# Designing a nanobody against a DUF7674 protein

The target is a DUF7674 domain-containing protein from Micrococcales.

Target sequence: MRLVEQWVFGLVSAVPELTPYYDSHVRANGALDAEVFLRMASTWAARQGATEPVLRLLSALERDYEGGGPKVRGIIEGSFVEPLAAHPLAHSFGPRLRRAARPHSLGHGER

Starting nanobody, numbered sequentially: QVQLQESGGGLVQPGGSLRLSCAASGTGASLYGAGWYRQAPGKERELVASILGDRYKLYAESVEGRFTISRDNVKNTLYLQMNSLKPEDTAMYYCRDYRTQSWGQGTQVTVSS

Every structure and effect described here comes from a computed prediction of the interface, not from measurement.

## 1. S50N

If the starting design acquires S50N, which way does predicted binding move?

Result: Sharply downward. Binder S50, in CDR2, rests against target F9. With asparagine, no reliable pose emerges, perhaps because the larger side chain lacks room. S50 stays.

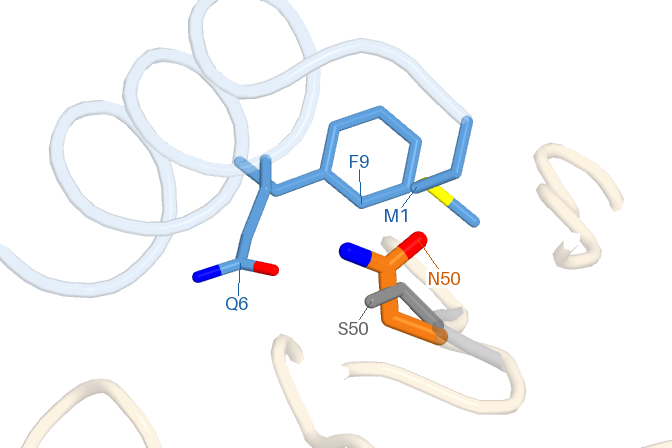
S50N overlaid on the earlier pose, with the old side chain gray, the new one orange and target M1, Q6 and F9 blue. Each close-up shows one of several predicted models, with close polar atoms joined by dashes; only those that persist from model to model count as bonds in the text.

## 2. Y56W, L58I, Y98K

Would Y56W, L58I and Y98K together be expected to raise or lower binding?

Result: Lower it greatly, most likely. All three original binder residues touch target F9, and Y56 also hydrogen-bonds to target D23. The variant cannot be placed confidently and is dropped. Disrupted packing around F9 is plausible, but no single mutation can be blamed.

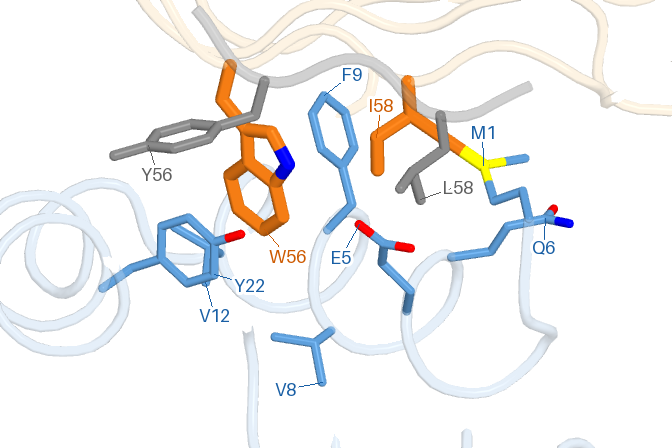
Y56W and L58I near target E5, F9 and Y22.

## 3. R55S, Y56K, Y98A

Combining R55S, Y56K and Y98A would impair recognition. True?

Result: True, predicted recognition suffers badly. The mutations remove binder R55's salt bridge to target D23 and two aromatic rings lying against target F9. No dependable pose remains, and the starting design stands.

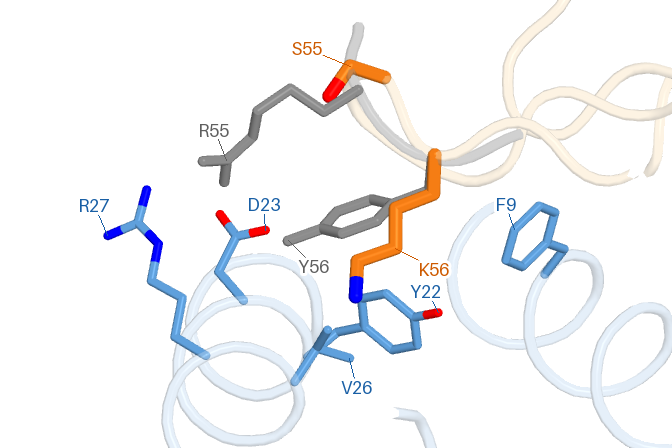
Y56K and R55S overlaid on the earlier pose, near target F9, Y22 and D23.

## 4. I51V, R55K, Q101D

Imagine the starting design with I51V, R55K and Q101D. How would its affinity compare?

Result: Predicted affinity is higher, making this the best design so far. Binder K55 keeps the salt bridge to target D23 without arginine's close approach to positive target R27, which may ease repulsion. Binder position 51 still grazes target F9, while D101 loses glutamine's contact with target R63. All three mutations carry forward, their separate contributions unresolved here.

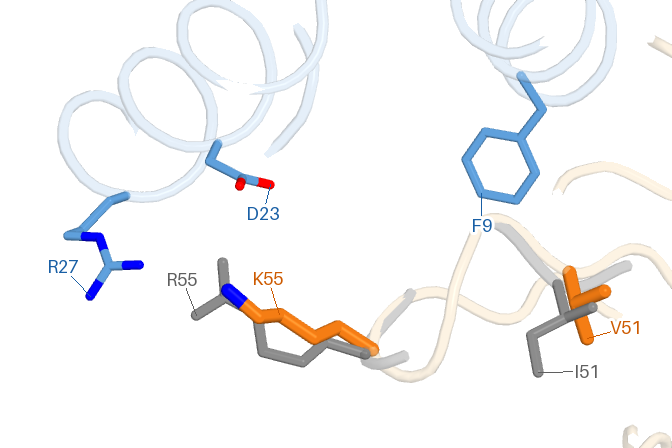
R55K and I51V with target F9, D23 and R27.

## 5. K55R

Does K55R compromise binding relative to the best design so far?

Result: Yes, predicted binding weakens. Binder R55 again approaches target R27, and the salt bridge to target D23 disappears, although binder Y56 gains packing there. This lone reversal shows a preference for lysine, perhaps because its compact charged tip avoids R27. K55 stays.

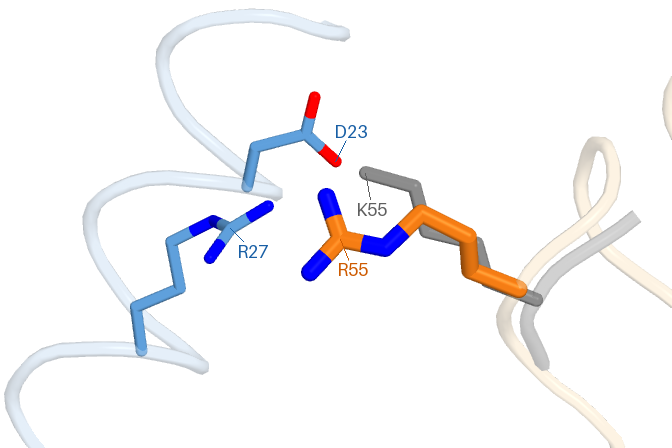
K55R with target D23 and R27.

## 6. S50T

If the best design so far acquires S50T, which way does binding move?

Result: Far downward, in the prediction. Threonine adds only a methyl group where binder S50 meets target F9, yet the pose becomes uncertain. As with asparagine, crowding is a likely reason, and serine remains.

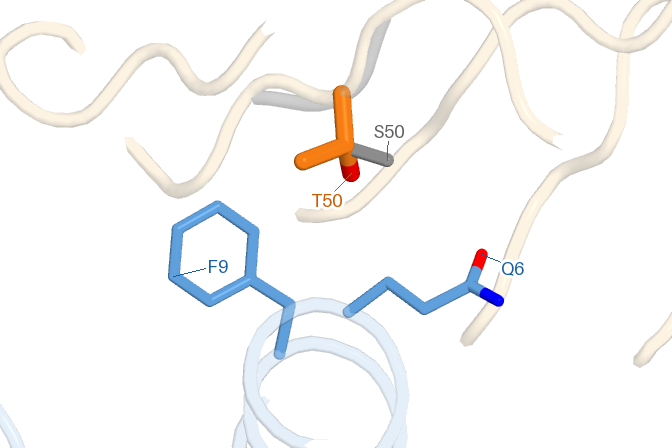
S50T overlaid on the earlier pose, beside target Q6 and F9.

## 7. L58R

Would L58R be expected to raise or lower binding?

Result: Raise it, most likely, and R58 carries forward. Binder L58 lies against target E5, Q6 and F9. Arginine keeps the E5 packing and adds a salt bridge to it, plausibly explaining the gain.

The pose also shifts. Binder S50 leaves target F9 and takes over from binder Y37 in hydrogen-bonding to target Q6. Binder Y32 and Y56 gain packing against target S13 and D23, respectively.

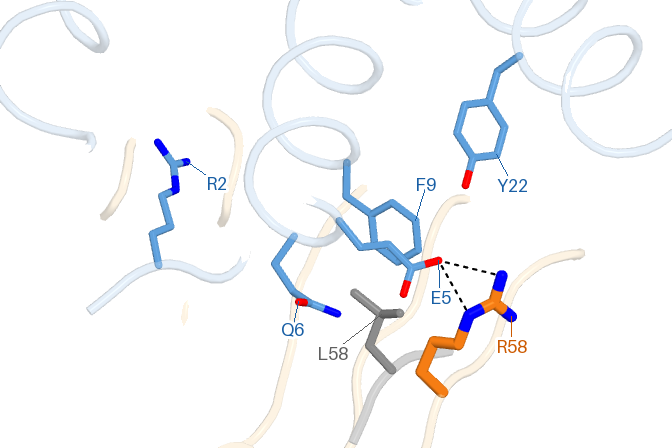
L58R with target E5, Q6 and F9.

## 8. Y32S

Y32S would impair recognition of the target. True?

Result: True, and the predicted loss is large. Binder Y32, in CDR1, leans on target S13. Serine is probably too short to replace the ring's surface, and no convincing pose is found. Y32 is retained.

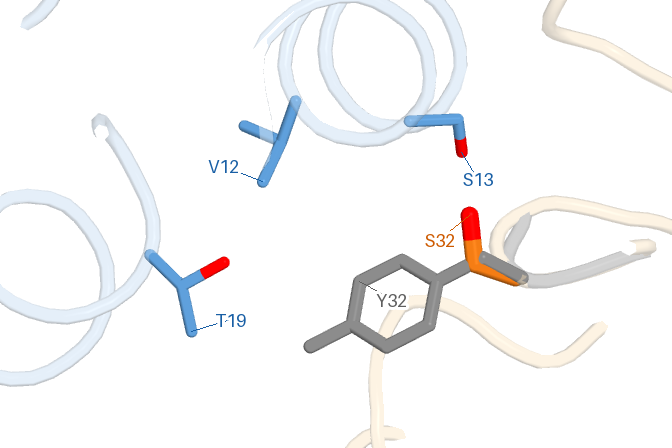
Y32S overlaid on the earlier pose, near target V12, S13 and T19.

## 9. R58Q

Imagine a variant differing from the best design so far only by R58Q. How would its affinity compare?

Result: Computed affinity is much lower, so R58 stays. Glutamine is polar but neutral and cannot form the salt bridge to target E5. The pose is unreliable, but the loss suggests that charge matters here.

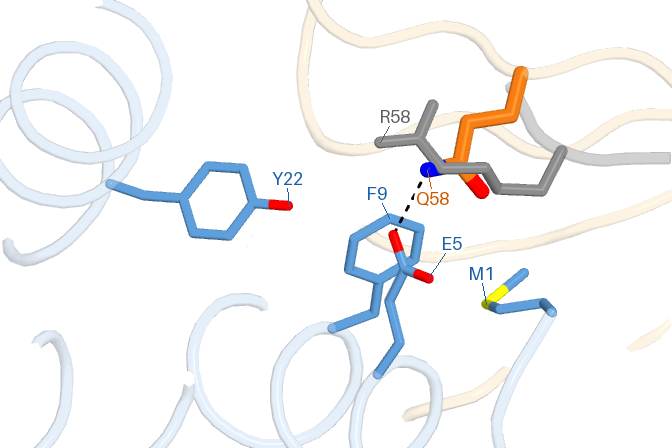
R58Q with target E5, F9 and Y22.

## 10. V51A, L52F, R99K

Do V51A, L52F and R99K together compromise binding?

Result: Yes, modelled binding falls steeply, and none is kept. Binder A51 still grazes target F9, binder F52 meets target F9, V12 and Y22 as leucine does, and binder K99 preserves arginine's contacts. Only binder Y32's packing against target S13 disappears, so the contacts do not readily explain so large a drop.

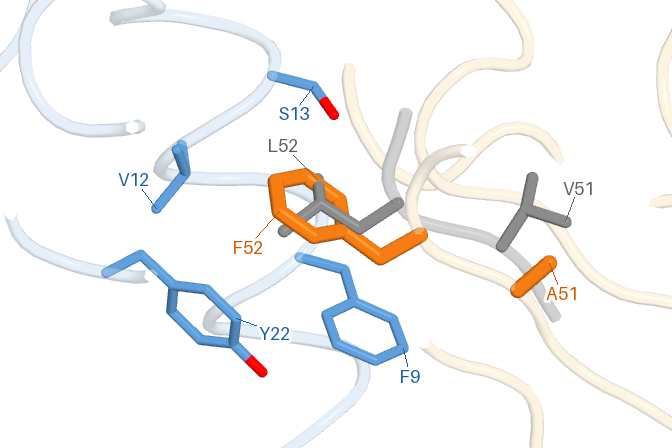
L52F and V51A with target F9, V12, S13 and Y22.

## 11. V51I, K55R, D101N

If the best design so far acquires V51I, K55R and D101N, where does binding go?

Result: Downward, as predicted here, so the variant is set aside. Binder K55 now only brushes target D23. Arginine makes a salt bridge there but again nears target R27, and repulsion may outweigh that gain. Binder positions 51 and 101 make little contact either way, though their effects cannot be excluded.

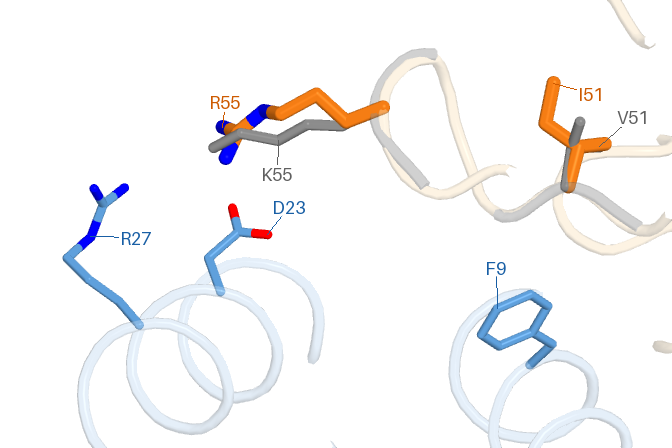
K55R and V51I with target F9, D23 and R27.

## 12. Y56R

Would Y56R be expected to raise or lower binding?

Result: It is expected to lower it greatly. Binder Y56 sits against target Y22 and D23 and hydrogen-bonds to the latter. Arginine could in principle pair with D23, but it yields no trustworthy pose, suggesting that the ring and hydroxyl suit this patch better. Y56 stays.

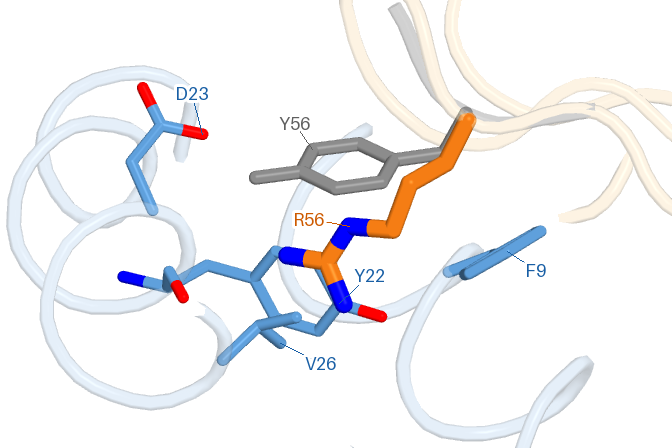
Y56R overlaid on the earlier pose, near target Y22, D23 and V26.

## 13. T100L

T100L would impair recognition of the target. True?

Result: Not true, predicted recognition stays about level. Binder T100, in CDR3, only skims target R63, and leucine finds no consistent partner, so the position appears peripheral. T100 remains.

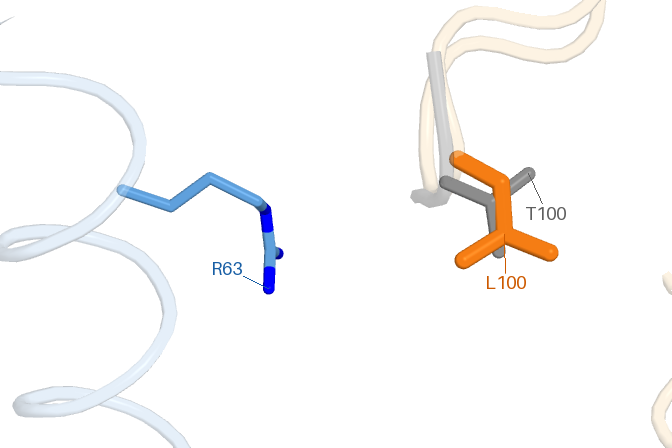
T100L with target R63.

## 14. S50T, L52M, R99K

Imagine adding S50T, L52M and R99K to the best design so far. How would affinity compare?

Result: Predicted affinity is far lower, and the variant is discarded. Binder T50 loses serine's hydrogen bond to target Q6, while binder Y37 regains one. Binder M52 and K99 keep the earlier contacts. S50T is a suspect because it is harmful alone in variant 6, but the other mutations may contribute.

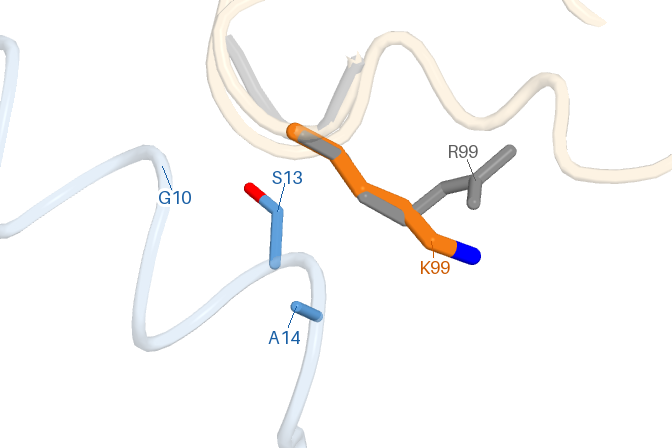
R99K with target G10, S13 and A14.

## 15. V51I, R58N, T100S

Do V51I, R58N and T100S together compromise binding?

Result: Yes, severely in the prediction, so none carries forward. Binder N58 hardly reaches target E5, and binder positions 51 and 100 remain marginal. Target Q6 exchanges its hydrogen bond with binder S50 for bonds with binder Y37 and R96. Losing the E5 salt bridge is the likeliest cause, consistent with R58Q.

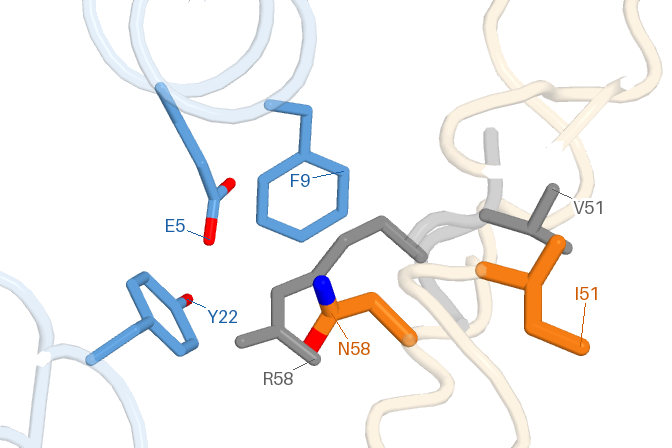
R58N and V51I with target E5, F9 and Y22.

## 16. G33A

If the best design so far acquires G33A, which way does predicted binding move?

Result: Steeply downward. The backbone of binder G33, in CDR1, hydrogen-bonds to target S13. Alanine leaves the pose unresolved, perhaps because even a methyl group obstructs this close approach. G33 stays.

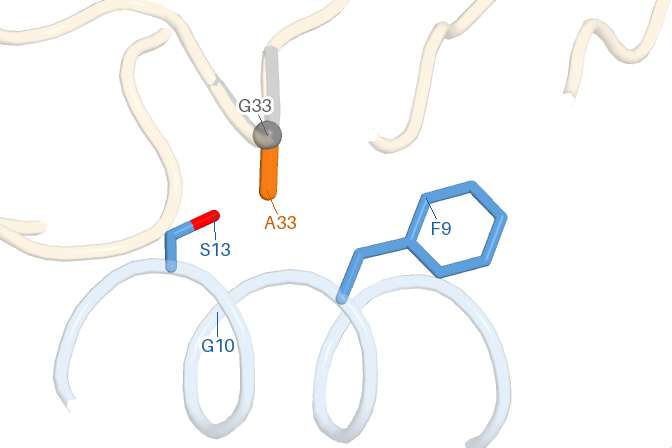
G33A overlaid on the earlier pose, near target F9, G10 and S13.

## 17. G33T

Would G33T be expected to raise or lower binding?

Result: Lower it greatly, most likely. Threonine puts a branched side chain beside the backbone bond to target S13, and the binder cannot be placed reliably. Glycine is kept, and its small size or backbone flexibility probably matters.

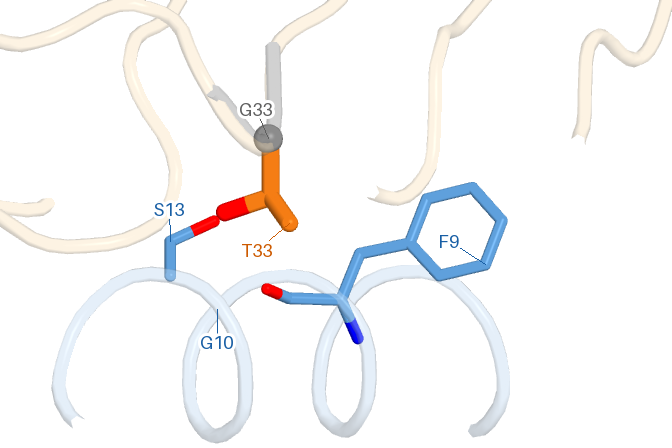
G33T overlaid on the earlier pose, near target F9, G10 and S13.

## What this target wants from a binder

The best design overall is variant 7: QVQLQESGGGLVQPGGSLRLSCAASGTGASLYGAGWYRQAPGKERELVASVLGDKYKRYAESVEGRFTISRDNVKNTLYLQMNSLKPEDTAMYYCRDYRTDSWGQGTQVTVSS

It carries I51V, R55K, L58R and Q101D and is predicted to bind far better than the starting design, with moderate confidence in the modelled interface.

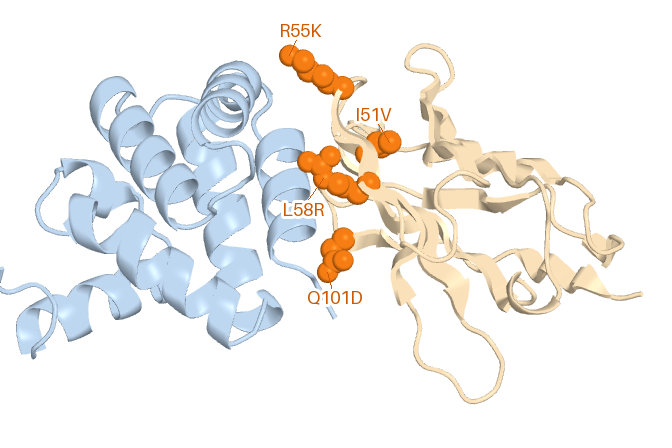
The final complex, with the target pale blue, the binder pale orange and side chains that differ from the start as orange spheres.

The predictions favor hydrophobic and aromatic packing on the target's helices. Binder L52 covers target F9, V12 and Y22, binder Y56 meets target Y22 and D23, and binder Y98 lies against target Q6 and F9. Binder Y32 and R99 both touch target S13, with R99 also making a backbone hydrogen bond to target R63. Preferences at binder positions 52, 98 and 99 are less certain because they change only in combinations.

On the binder, the predictions also favor arginine at 58 to pair with target E5, lysine over arginine at 55 near target R27, glycine at 33 and serine at 50. They argue against enlarging positions 33 or 50, putting a neutral amide at 58, or removing the rings at 32 and 56.